Sixteen changes of mind would tell us little without the chemistry behind them.

Correction aside, the title is: A minibinder for a Prosthecobacter DUF1353 protein

The target is a DUF1353 domain-containing protein from Prosthecobacter.

Target sequence: MTSNLHLLARATQALFATWLLTHCASITPAPTVAFTDHRHAMLHADLEYVDVVTGQKILVPAGFVTDHASIPPSLRRYFEAGGQAYQYPAIIHDWLYWSQITNRAEADRIFAAAMEDCGVGEVKRKAIHAGVRAGGESAWKKNQKEREQGLFKVIPASYRDPRTWPANITWPQFRQHLFDSGVR

Starting minibinder: MLEEILKKMTYKELKSLLDNIDKLVEKGEIDLDENSPTGIIHTEILKFAIENVDKLKEEEEQQ

The two are predicted to dock like this:
Amino acid sequence: MTSNLHLLARATQALFATWLLTHCASITPAPTVAFTDHRHAMLHADLEYVDVVTGQKILVPAGFVTDHASIPPSLRRYFEAGGQAYQYPAIIHDWLYWSQITNRAEADRIFAAAMEDCGVGEVKRKAIHAGVRAGGESAWKKNQKEREQGLFKVIPASYRDPRTWPANITWPQFRQHLFDSGVR
Amino acid sequence: MLEEILKKMTYKELKSLLDNIDKLVEKGEIDLDENSPTGIIHTEILKFAIENVDKLKEEEEQQ
């Protein structure tokens, strides 16, 4: 009797843990380090996503500075409060909007697919996808212009230890500091 | 006013509205210009859907 109850409890716990591990299964998670501006955060390790539709591997590199700017302002608050189900898809979307290794429509599709993998419901995904489809072009063009001007959003490995950063630094200040030090 | 109209929608109606919005977005016929009446309405519909869909789905399933 007692050993059967322990076995059932362990089987139940294993099934629950397995269920938890299957959400965001296509994403290798990565920690972020926030800047003091309450807007920007650096990705402290590579974040990998495998697009289930195409099999394409998306690598968001360590040092990438994410800020949710690829999401229209009216919808951003849902990603700031939404936990990992929204956080990792938003980082992937910011990266695609910065790197432009896809076109914008494909970046928006990948965003919706990543949210689905993380368990975001259909109606919420459709609403968010419609929002970025309709309102994302200005952010896309701004990123293209910034890249053409030589701005960067990936902090080099030798500068990624936050303990070495000047006190109370914002991302724009740190980028300028790195630029003055010869980073391109 | 718009919020009062949206509060009366069922889950099925909200899904249908979003499907139609998705089609219009893909055709380039909707914008999110916060200064246009259309952009304001579109934005409020998307926010309402995100904030309320779980409640509406639960209410419809209890019918």

Every structure and every effect on binding described here comes from a computer model, and none has been measured.

We begin with the starting design as our template, the best design so far, and change F48→W in the binder's third helix. F48 has no regular contact with the target. By the model, the variant is less likely to bind, and it cannot be placed on the target with confidence. The contacts don't explain this, though the larger ring may disturb the binder's own packing.

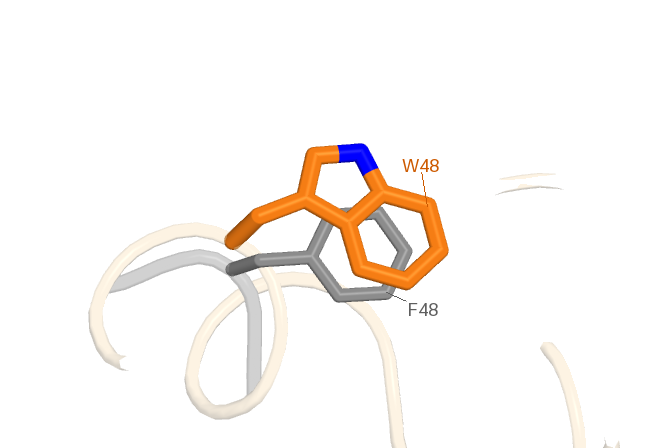
F48→W overlaid on the template's pose, with no target residue near enough to draw; in the close-ups, old side chains are gray, new ones orange and target residues blue. Dashes in these pictures mark polar contacts in a single prediction; the discussion ignores those that don't recur across predictions.

The next trial is V25→I/E34→D. V25, in the binder's second helix, rests against the target's A130 and R133, while E34, in a loop, grazes the target's P73 and S74. The model finds this pair less likely to bind and gives no reliable pose. Both changes are conservative, one adding a carbon and the other removing one, and we can't tell which is responsible.

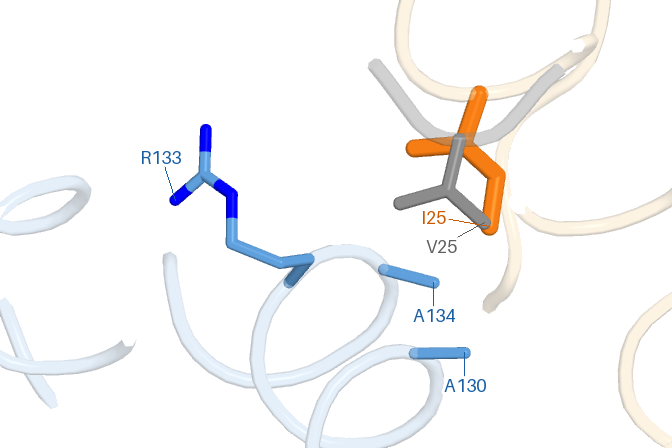
V25→I overlaid on the template's pose, beside target A130, R133 and A134.

Now take E51→L, in the third helix. This glutamate forms a salt bridge with the target's R77, and it both hydrogen-bonds to and lies against the target's Y78. Binding becomes less likely in the model, again with an uncertain pose. Leucine could still cover an aromatic ring, but it offers neither a charge nor a side-chain hydrogen bond, so those polar interactions probably matter.

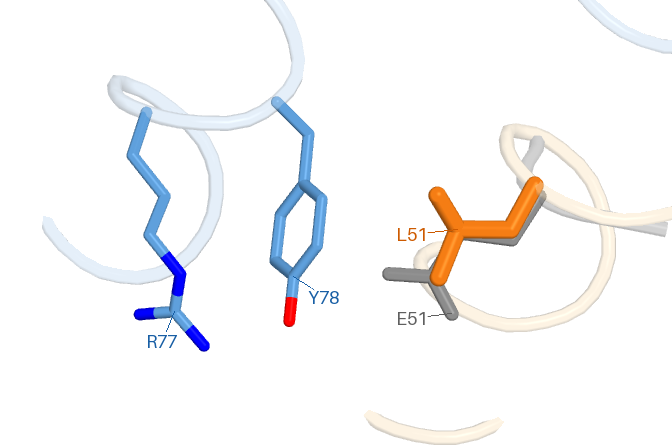
E51→L with target R77 and Y78.

We return to the loop for E34→P, replacing the glutamate that brushes the target's P73 and S74. This variant is predicted to be less likely to bind, and the model settles on no dependable placement. Proline restricts the backbone and removes the acidic group, and either could be the difficulty.

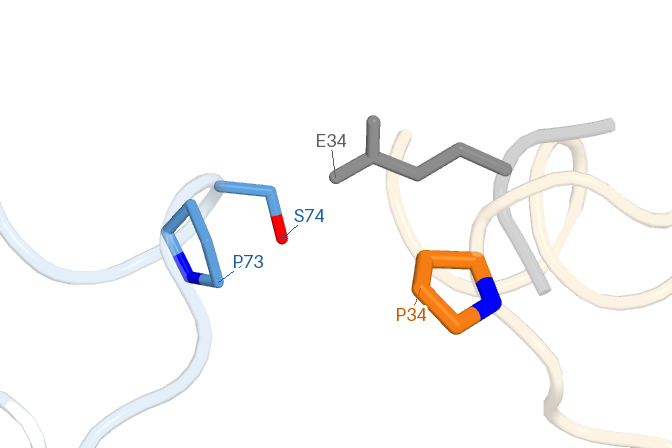
E34→P overlaid on the template's pose, near target P73 and S74.

E34→N/L46→Y changes that same lightly touching glutamate along with a third-helix leucine that sits against the target's A127 and A130. The model rates the result less likely to bind, with no trustworthy pose. Tyrosine may be too bulky for a close fit against two alanines. But every replacement of E34 so far has come with a setback, so we can't single out the tyrosine.

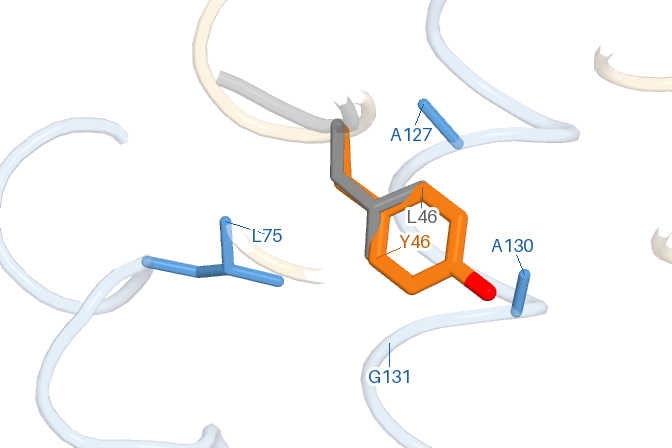
L46→Y among target L75, A127, A130 and G131.

Next comes D22→M/E51→D. D22, in the second helix, only just reaches the target's H129, and E51 is the partner of the target's R77 and Y78. By the model, this design is far more likely to bind, and it becomes the template. M22 lies across the target's H129, A130 and R133, while the binder's L14 gains contact with target V123 and its L18 with target K126. D51 keeps both interactions with Y78, although the salt bridge is absent from this prediction. A flexible, nonpolar methionine plausibly covers this helix surface better than a short, charged aspartate, but the two changes arrive together and share the credit.

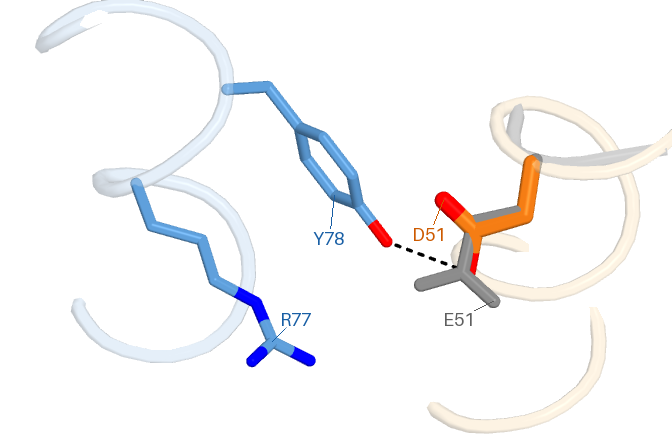
E51→D with target R77 and Y78.

On this template we try K47→Q, in the third helix, where the lysine now leans on the target's S74. The change makes binding more likely in the model, and we carry it forward. Q47 hydrogen-bonds to the backbone of S74, and its own backbone bonds to the target's Y78. A neutral amide suits an exposed peptide group, and dropping a positive charge near the target's R77 may also help.

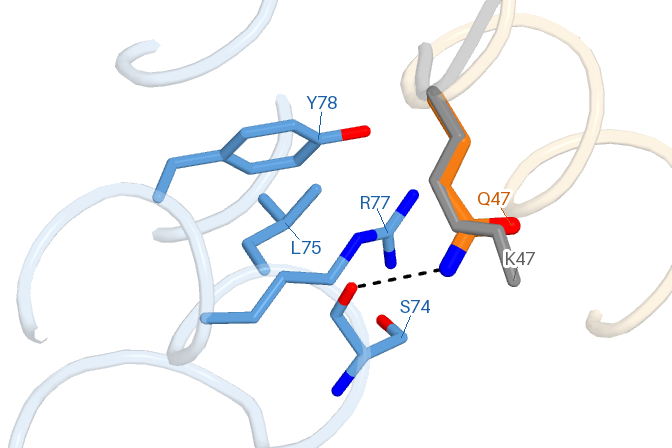
K47→Q beside target S74, L75, R77 and Y78.

What about D51→R? In the current template, the aspartate does form a salt bridge with the target's R77, as well as its hydrogen bond and close contact with Y78. The arginine variant is less likely to bind, by the model. It preserves both Y78 interactions but puts a positive charge close to R77, and the backbone bond from binder Q47 to Y78 disappears. Repulsion is the likely cost. Taken with the leucine trial, this suggests that position 51 prefers an acid.

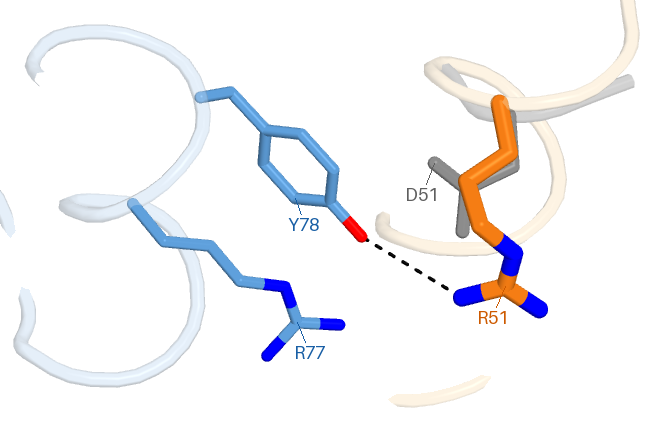
D51→R with target R77 and Y78.

The next change is K15→R, in the second helix. The lysine makes a salt bridge with the target's E122 and lies against V123. The model judges the variant far less likely to bind. R15 turns up at the target's A134, touching it and hydrogen-bonding to its backbone, and the binder's L32 loses contact with target G131. A134 is several helical turns from E122, which suggests that the binder has shifted. Keeping the charge is apparently not enough, perhaps because arginine's broad tip fits the original site poorly.

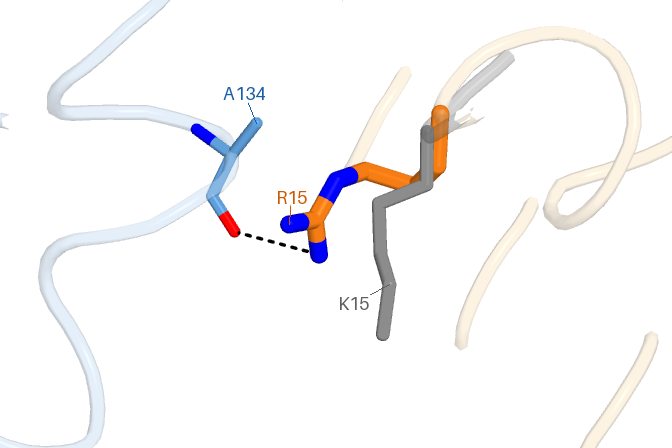
K15→R near target A134, with the earlier binder overlaid on the new pose.

Now consider S16→K/L32→D. S16, in the second helix, has no lasting target contact, whereas the loop residue L32 touches the target's P72, G131, A134 and G135. In the model, the design is about as likely to bind as before, and the template stays. K16 makes no regular contact either, and D32 keeps only A134 and G135. The leucine's wider coverage seems dispensable, unless the lysine is somehow making up for its loss.

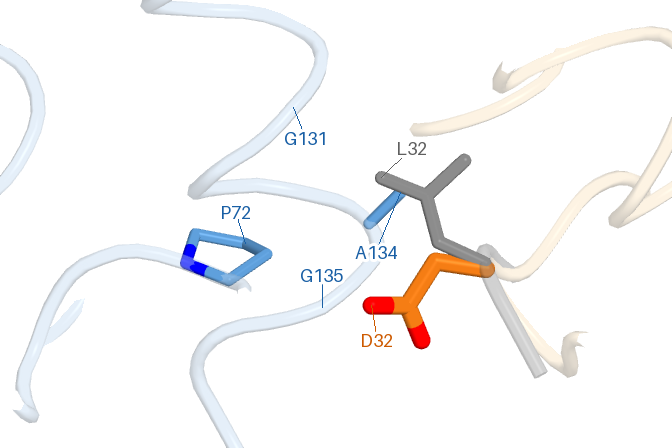
L32→D with target P72, G131, A134 and G135.

I21→A shortens a second-helix residue that has only a glancing contact with the target's A130. Binding comes out far less likely in the model. The alanine has no consistent target contact, but so small a loss hardly explains so large an effect. Isoleucine may be supporting the binder's own core, holding the contact residues in position.

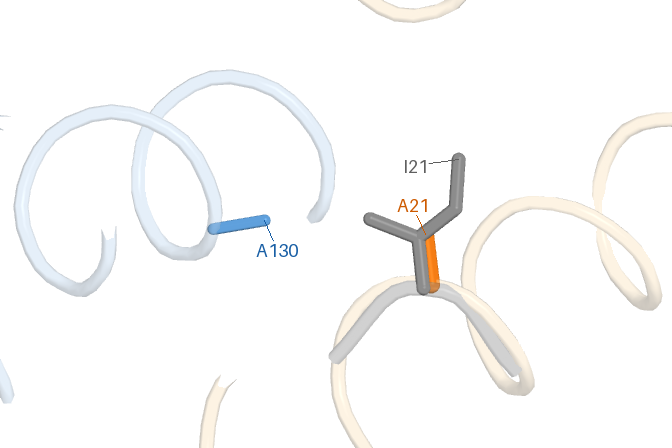
I21→A near target A130.

We go back to the loop with I30→V/L32→Y. I30 skims the target's A134, and L32 covers its P72, G131, A134 and G135. This combination is less likely to bind, according to the model. V30 falls out of contact, and Y32 retains everything except G131. The smaller valine may leave a gap, or the aromatic ring may sit awkwardly on this surface; the trial doesn't separate the two.

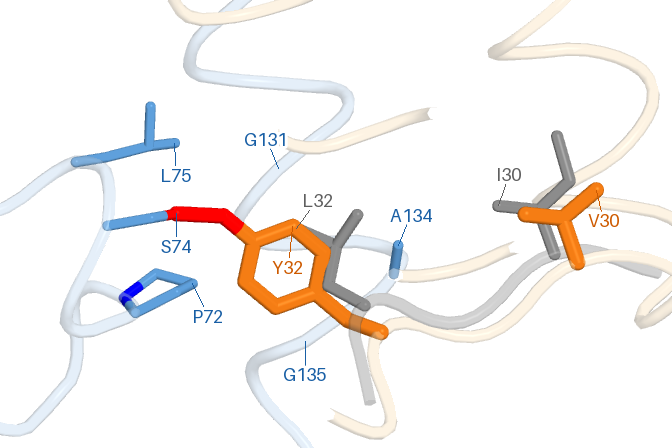
I30→V/L32→Y with target P72, S74, L75, G131, A134 and G135.

Y11→L/L32→D pairs that same loop leucine with a second-helix tyrosine that rests on the target's V123. The model makes this design more likely to bind, and both changes enter the template. L11 only brushes V123, and D32 touches just G135. The new contacts appear at the binder's E34, which now lies against the target's S74 and hydrogen-bonds to both its side chain and its backbone. The loop may have settled into a more favorable position. L32→D gave no gain alongside S16→K, which hints at a role for L11, but neither change is tested alone.

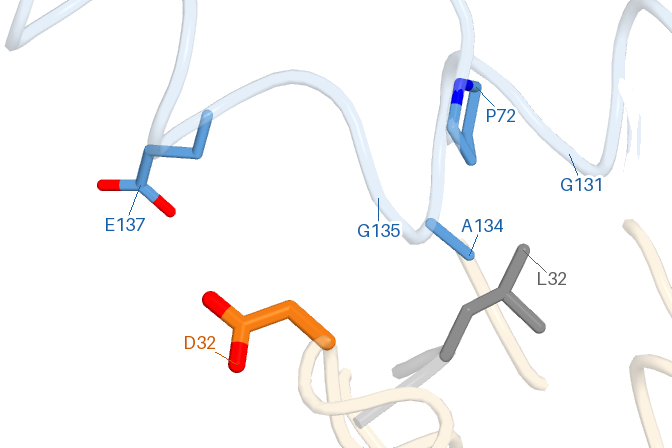
L32→D with target P72, G131, A134, G135 and E137.

Then we have M9→F/E61→A. M9 lies in the loop before the second helix and E61 near the end of the third, and neither keeps up any contact with the target. The variant is far less likely to bind, by the model. The new residues make no regular contacts either, yet the binder adopts a different pose. An effect on its own fold is possible, but the contacts give no explanation.

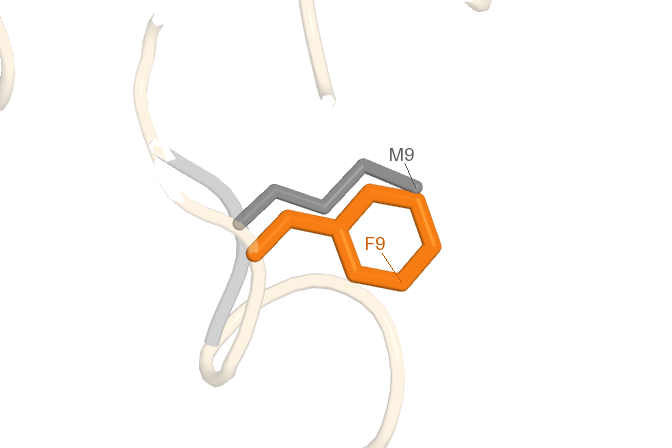
M9→F with the earlier binder overlaid on the new pose and no target residue near enough to draw.

In V25→L/Q47→I, the valine being replaced sits against the target's R133 and A134, and the glutamine hydrogen-bonds to the backbone of target S74. The model sees the variant as far less likely to bind. L25 touches A130 and A134, while I47 makes only faint contact with S74, L75, R77 and Y78. The binder's E34 loses its close fit to S74 and its bond to that backbone, and the binder's H42 leaves target A130. Isoleucine's side chain cannot hydrogen-bond, so the arrangement around S74 may unravel, though the larger residue at 25 could also contribute.

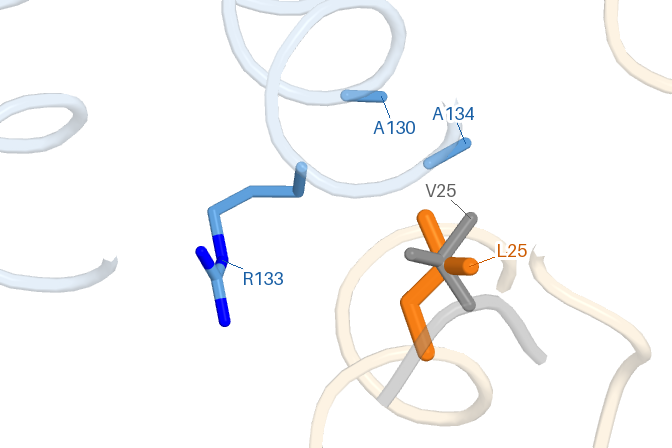
V25→L with target A130, R133 and A134.

E26→D shortens a second-helix glutamate that has no sustained target contact. By the model, binding is far less likely. D26 now hydrogen-bonds to and lies against the target's Y78 and forms a salt bridge with K124, but it does so in a different pose, at a site normally served by the binder's third helix. Attractive new contacts can thus accompany a poorer overall prediction. Aspartate favors helices less than glutamate does, which may be part of the reason.

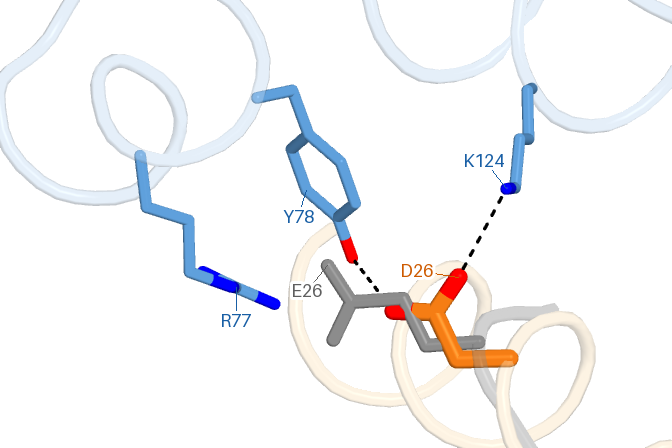
E26→D with target R77, Y78 and K124, and the earlier binder overlaid on the new pose.

The best design overall carries Y11→L/D22→M/K47→Q/E51→D together with L32→D. By the model, it is far more likely to bind than the starting design, and its interface is predicted with confidence.

Final minibinder: MLEEILKKMTLKELKSLLDNIMKLVEKGEIDDDENSPTGIIHTEILQFAIDNVDKLKEEEEQQ

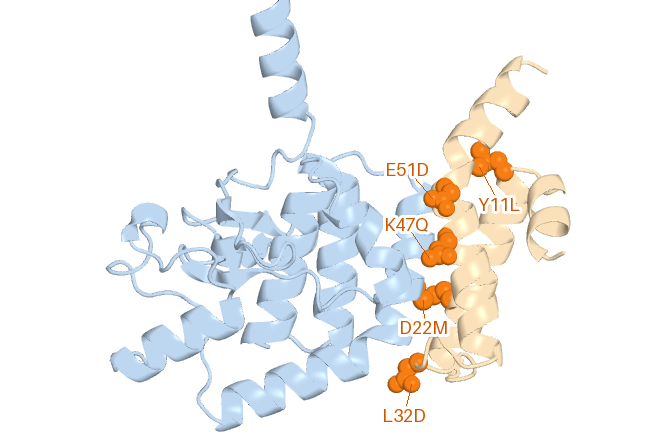
The final complex, with the target in pale blue, the binder in pale orange and the side chains that differ from the start as orange spheres.

So what does this target want? The predictions favor a largely nonpolar face along the target helix from V123 to A134, supplied by the binder's L18, M22, V25, L46, I50 and V53, with help from H42 and I30. Around it they favor matched charges: binder K15 with target E122, D19 with K126, D54 with K124, and an acid at 51 with R77 and Y78. At the target's S74 they favor hydrogen-bonding side chains, here the binder's Q47 and E34, while position 32 can be a small acid. Several of these residues, including L18, D19, I50, V53 and D54, are never varied, so their case rests on modelled contacts alone.

The predictions argue against leucine or arginine at binder position 51, arginine at 15, and replacing E34 with proline. Larger residues at 25 and 46 and isoleucine at 47 also look unfavorable, though each appears only in a paired change. They also favor keeping I21, E26 and F48, where changes are costly in the model even though those residues have little or no contact with the target.